User: An exposed methionine sits on a helix of this target, beside a run of strands. The protein is a DUF3781 domain-containing protein from Ruminococcus.

Target: MKDNIELLKHIDELHTTDMGELRIARNTGCAPANAVEFCREIITDCDAVITRRGKNFYALCGGIEITVNASSFTIITAHKHRENIDN

Starting minibinder: VSSADYEPLIERIPDADDRRFLRAVLSSDFSNELLPIEQRSRPEHRPLVERMFDRFDELLEAISRGASSEEILRKAREAMRAKDAYMAAQ

The two are predicted to dock like this:
């Protein structure tokens, strides 16, 4: 998969909206001021699985999935994710 | 192997129209429409925008905890209704 290389190339462009910071914090338990950095740490984790589906990147690590718009690198949301039903 | 792949969940739903509907709500197109709405919305519409994201996040949470197909479909309908409500206010 080359999707991780593409997203990581733009990791410094990662951002979200003021409402997005609150949404990410509520969903994941991080402090709102840390929302973007929390997501960046997950995306850059060596165990992260990054895929592109349509217009978004999806990064999954440690039971957290992060959805990032692939054109602007805006974090749409982050949420707890069951790692795999069909391990 | 795969990350958040919803197709195994969707294929367990027996009704073809329900499968098509759920696939649309879980698609990247749906979530990608929410972001420009949030960025461009007028202040008087922010409660409707908040409802859209809340219903979508509630759908994702239900999927993550293994909710029944019936609950997942209900939450998908609520997410679409919230988006429709925002669009109708425009």

How do they meet?

Expert: That methionine, target Met19, lies against the binder's third and fourth helices, which also reach target Arg23 and the strands. All structures and binding effects here are computed, not measured in a laboratory. Each mutant is compared with the reference, the best design so far.

User: What does S28G do?

Expert: Binder Ser28, in helix 3, has no steady target contact. The calculation disfavors the mutant and finds no reliable pose. Glycine may loosen the helix.

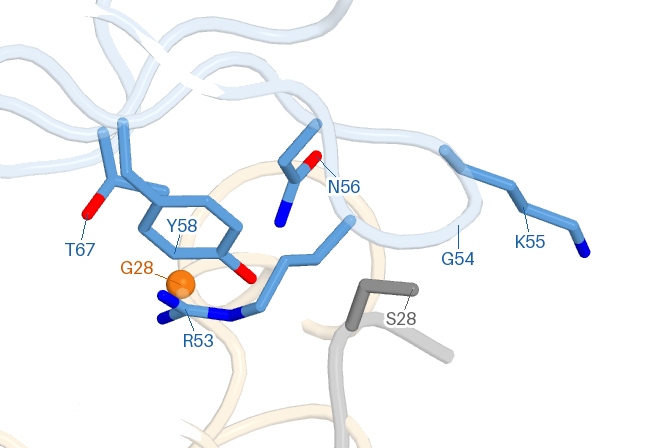
S28G overlaid on the reference pose near target Lys55 and Asn56, with the old side chain gray, the new orange and target residues blue. The close-ups each come from a single predicted structure, whose polar contacts are dashed; the text follows the consensus of the predictions, so the two can differ.

User: And I10V?

Expert: Binder Ile10, in helix 1, also lacks a lasting contact. This mutant is less likely to bind, by the model, and cannot be placed confidently. Interface contacts don't explain why.

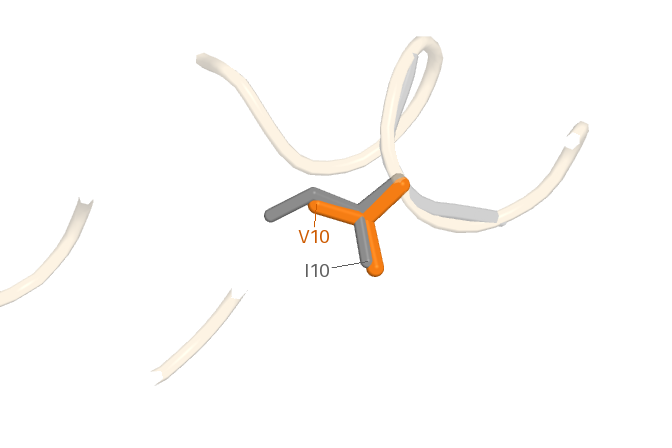
I10V overlaid on the reference pose, with no target residue nearby.

User: What about S3A/D29K/F53R/G66A?

Expert: Binder Phe53 rests on target Arg23, Ser3 and Asp29 graze target Arg53 and Lys55, and Gly66 makes no contact. The set is predicted to destabilize the complex, leaving its pose uncertain. New positive charges facing arginine and lysine may be responsible.

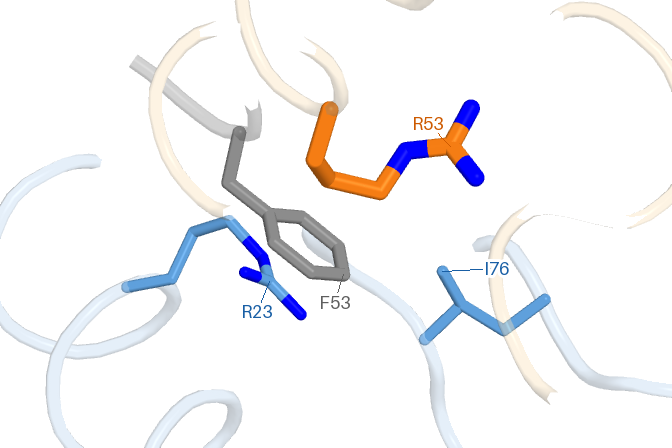
F53R beside target Arg23 and Ile76.

User: How does S2N/I10V/F21L/L60P fare?

Expert: Of these binder residues, only Leu60 in helix 4 reaches the target, brushing His79. The mutant is favored by the calculation and becomes the reference. The pose shifts, and Pro60 settles against His79. Binder Asn2 hydrogen-bonds to target Thr51, lies against Tyr58 and makes a backbone hydrogen bond with Glu65, while binder Ser31 gains target Ile76. A better fit is plausible, but no single mutation can take credit.

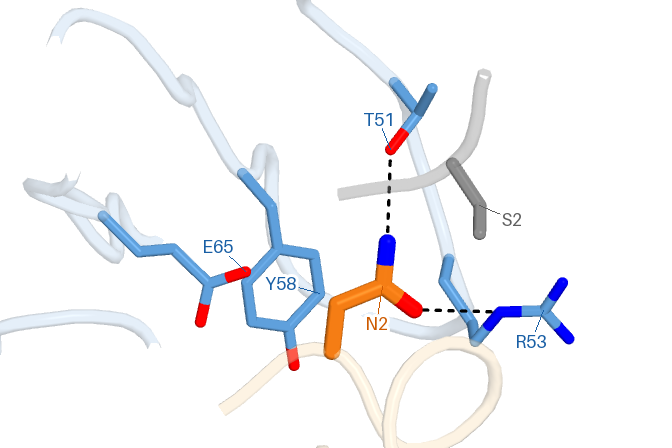
S2N near target Thr51, Tyr58 and Glu65, with the old binder overlaid on the new pose.

User: What if N2S restores the serine?

Expert: Binder Asn2 holds the contacts just described. Predicted stability is about unchanged, so the reference stays. Serine hydrogen-bonds only to target Glu65, suggesting that asparagine's extra contacts did not drive the gain.

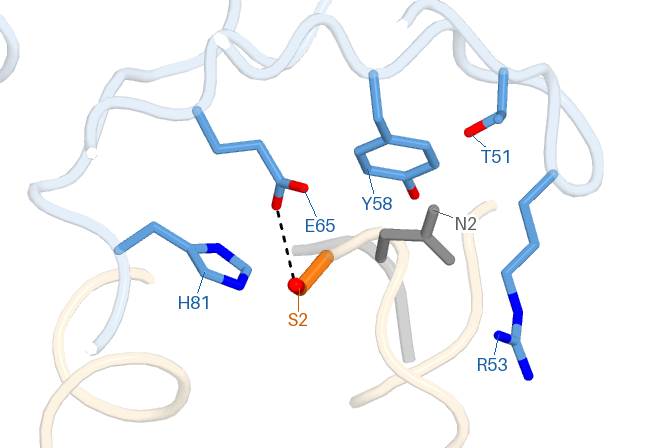
N2S beside target Thr51, Tyr58 and Glu65.

User: And D5E/S28N/D57N/S64T?

Expert: Binder Asp57 forms a salt bridge with target Arg26, hydrogen-bonds to Asn27 and Thr77, and touches Arg23. Binder Ser28 now meets target Asn56 and the Lys55 backbone. Binder Asp5 lies by target Glu65 and His81, and Ser64 skims target Lys80 and Arg82. The calculation strongly disfavors this mutant, which has no dependable pose. Neutralizing Asp57 or crowding position 28 could explain it.

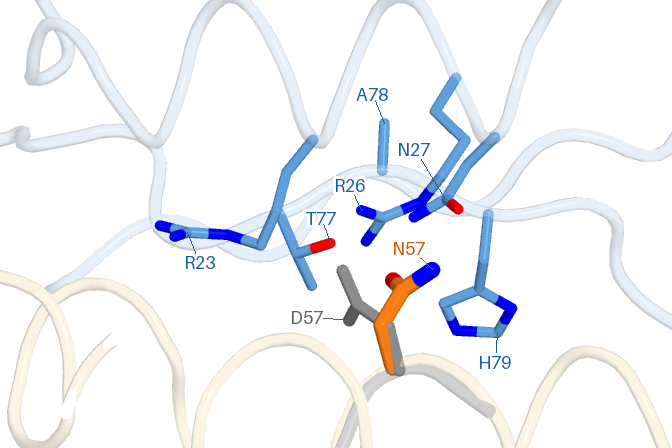
D57N overlaid on the reference pose near target Arg26, Asn27 and Thr77.

User: What happens with R12M/S28R/L35H/V49M?

Expert: Besides Ser28, this changes binder Leu35, against target Asn69, Thr74 and Ile76; Val49, against target Met19; and the noncontacting Arg12. Binding is far less likely, by the model, and no clear pose emerges. Arginine may be too bulky at 28, and histidine too polar at 35.

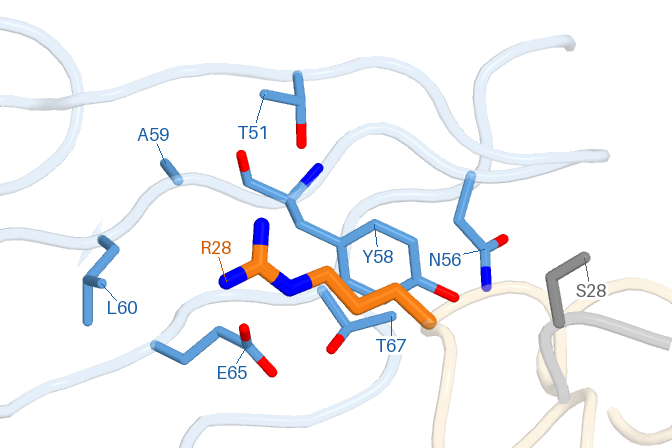
S28R overlaid on the reference pose near target Asn56, Tyr58 and Thr67.

User: And R12M/N32S/E38D/D57T?

Expert: Binder Glu38 pairs with target Arg23, hydrogen-bonds to Thr17 and touches Met19. Binder Asn32 bonds to target Asn56 and Asn69 and leans on Lys55; Arg12 and Asp57 sit as before. The mutations are predicted to destabilize the complex greatly, with no trustworthy placement. Shorter side chains at 32 and 38 may miss their partners, and position 57 loses its charge.

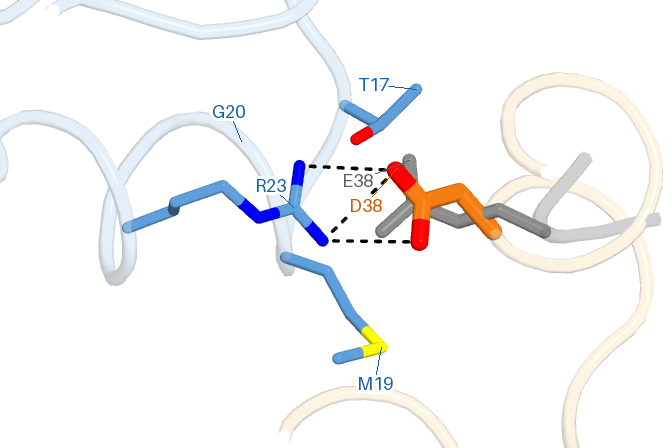
E38D beside target Thr17, Met19 and Arg23.

User: How about Y6N/E38R/R46Y/D57Q?

Expert: Binder Tyr6 has no steady contact, Arg46 lies on target Met19, and both acids pair with target arginines. The calculation heavily disfavors the set and yields no firm pose. Removing both acids while pointing an arginine at target Arg23 probably spoils the charge match.

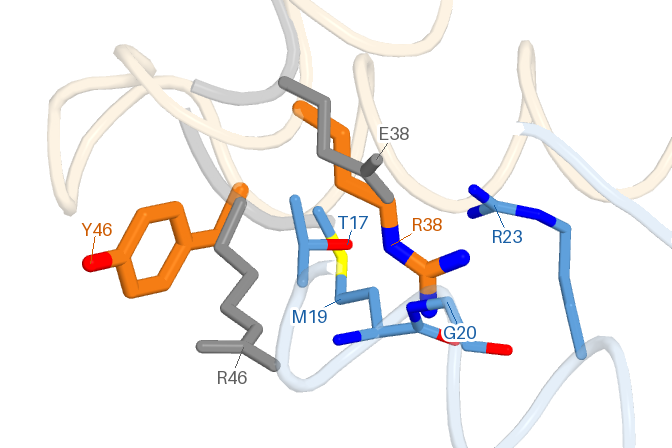
E38R/R46Y overlaid on the reference pose near target Met19 and Arg23.

User: What does P36D do?

Expert: Binder Pro36 sits in helix 3 without a steady target contact. The mutation is predicted to stabilize the complex greatly and joins the reference. Asp36 makes no contact either, while binder Leu35 loses target Asn69 and binder Asp57 loses target Arg23. Contacts don't explain the gain; removing proline may steady the helix carrying Leu35 and Glu38.

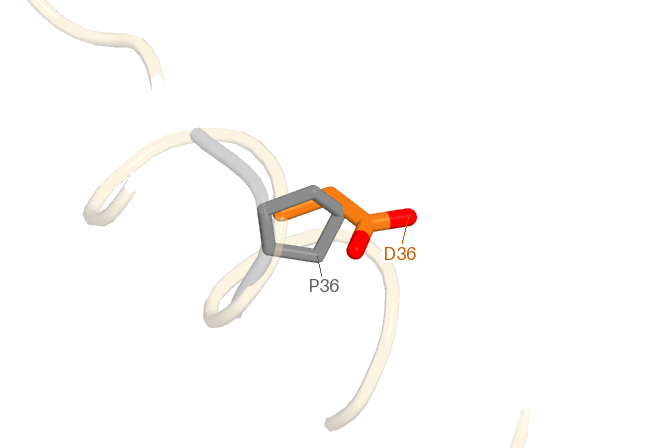
P36D, with no target residue nearby.

User: And Y6N alone?

Expert: Binder Tyr6, in helix 1, now grazes target His79 and His81. The mutant is more likely to bind, by the model, and becomes the reference. Asn6 has no steady contact, but binder Ser3 gains hydrogen bonds to target Arg53 and Glu65, and binder Asp5 no longer sits near the like-charged Glu65. Some nearby packing is lost, yet removing the ring may let the N-terminus settle better.

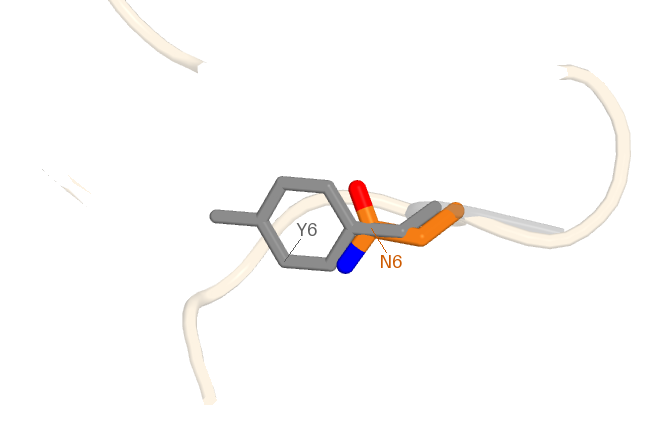
Y6N, with the old binder overlaid on the new pose and no target residue nearby.

User: What about D29G/L35A/E38Y/R46K?

Expert: Binder Asp29 and Glu38 form salt bridges with target Lys55 and Arg23, Leu35 covers target Thr74 and Ile76, and Arg46 meets target Met19. The mutant is strongly disfavored by the calculation, its pose unresolved. Lost charge pairing and reduced nonpolar packing are both plausible causes.

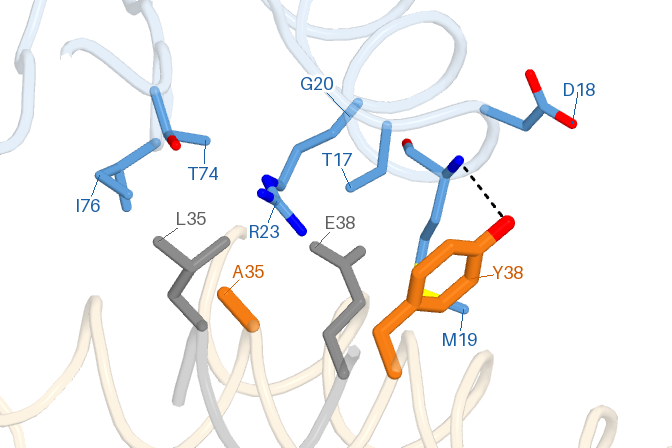
E38Y/L35A beside target Met19, Arg23, Thr74 and Ile76.

User: And S31L?

Expert: Binder Ser31, in helix 3, hydrogen-bonds to target Asn56 and touches Ile76. By the model, leucine makes binding far less likely. It contacts target Thr67 and Ile76 but loses the Asn56 bond, and the binder's N-terminus trades Ser3's hydrogen bonds for others. This spot seems to need a small polar side chain.

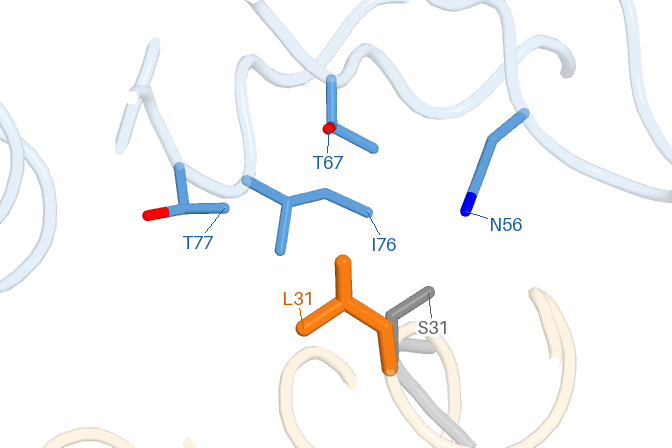
S31L beside target Asn56, Thr67 and Ile76.

User: How does N2M fare?

Expert: Binder Asn2 now only brushes target Arg53, Tyr58 and Glu65. The calculation is roughly indifferent, so the reference stays. Methionine rests on Tyr58 and makes a backbone bond with Glu65, perhaps offset by binder Val1 losing its bond to Tyr58.

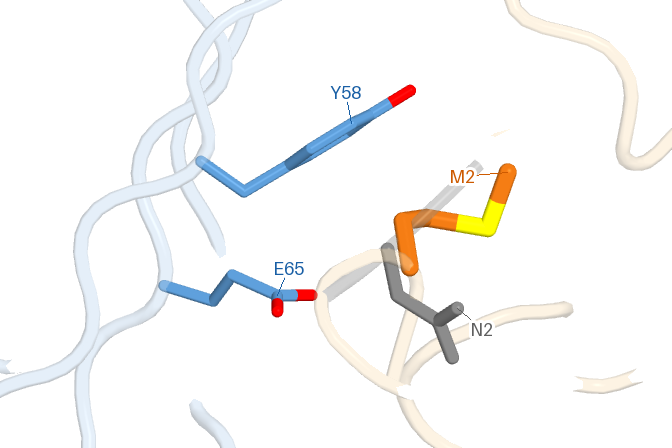
N2M beside target Tyr58 and Glu65.

User: And N2S on this reference?

Expert: It replaces the same loosely held asparagine. Predicted binding is about level, and Asn2 stays. Serine skims the same target residues, suggesting a tolerant position.

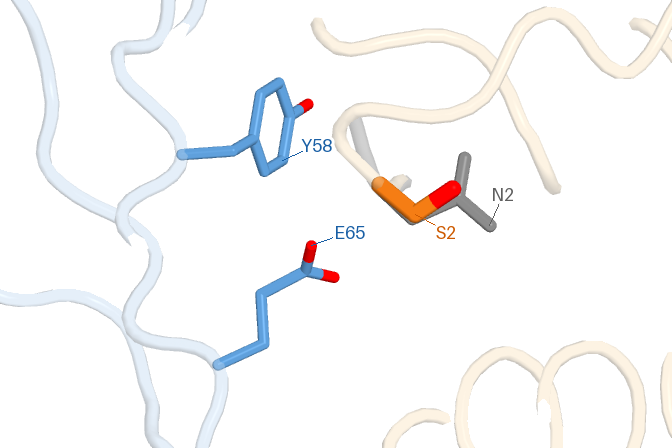
N2S beside target Tyr58 and Glu65.

User: What about V1E/D5Q/Q39H/E50V?

Expert: Binder Val1 has a backbone bond with target Tyr58, Glu50 lies on target Met19, and Asp5 and Gln39 graze target Arg53 and Thr17. Predicted stability hardly changes, and the reference holds. Binder Glu1 meets target Gly54 and Gln5 bonds to Arg53, but binder Ser3 loses its bonds and Val50 scarcely reaches Met19. These changes may cancel.

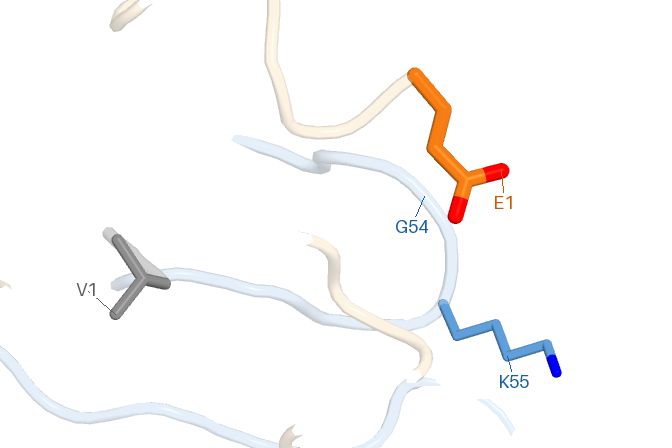
V1E near target Gly54 and Lys55, with the old binder overlaid on the new pose.

User: Which design is best overall?

Expert: The one carrying S2N/Y6N/I10V/F21L/P36D/L60P. It has a confidently predicted interface and is far more likely to bind than the start, by the model.

Final sequence: VNSADNEPLVERIPDADDRRLLRAVLSSDFSNELLDIEQRSRPEHRPLVERMFDRFDELPEAISRGASSEEILRKAREAMRAKDAYMAAQ

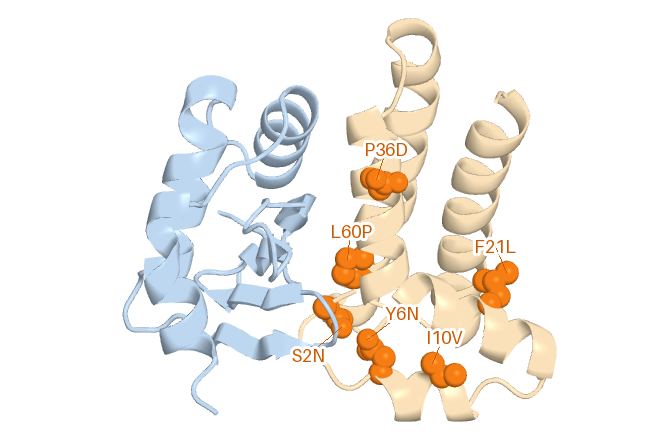
The final complex, with the target pale blue, the binder pale orange and mutated side chains as orange spheres.

User: What does this target want from a binder?

Expert: Along the target's strands, the predictions favor small polar binder residues, Ser28, Ser31 and Asn32, around target Asn56, with nonpolar Leu35 on target Ile76. They favor acids at binder positions 29 and 38, facing target Lys55 and Arg23, and at 57, bonding to target Asn27 and Thr77. Binder Arg46, Val49 and Glu50 pack around target Met19, and Phe53 covers target Arg23 and Ile76. Of these positions, only 28 and 31 are tested alone, so the rest are less certain.

Away from the contacts, the predictions prefer aspartate to proline at 36 and asparagine to tyrosine at 6, while position 2 tolerates several side chains. They argue against glycine at 28, bulk at 31 and, more tentatively, positive charges facing the target's arginines and lysine.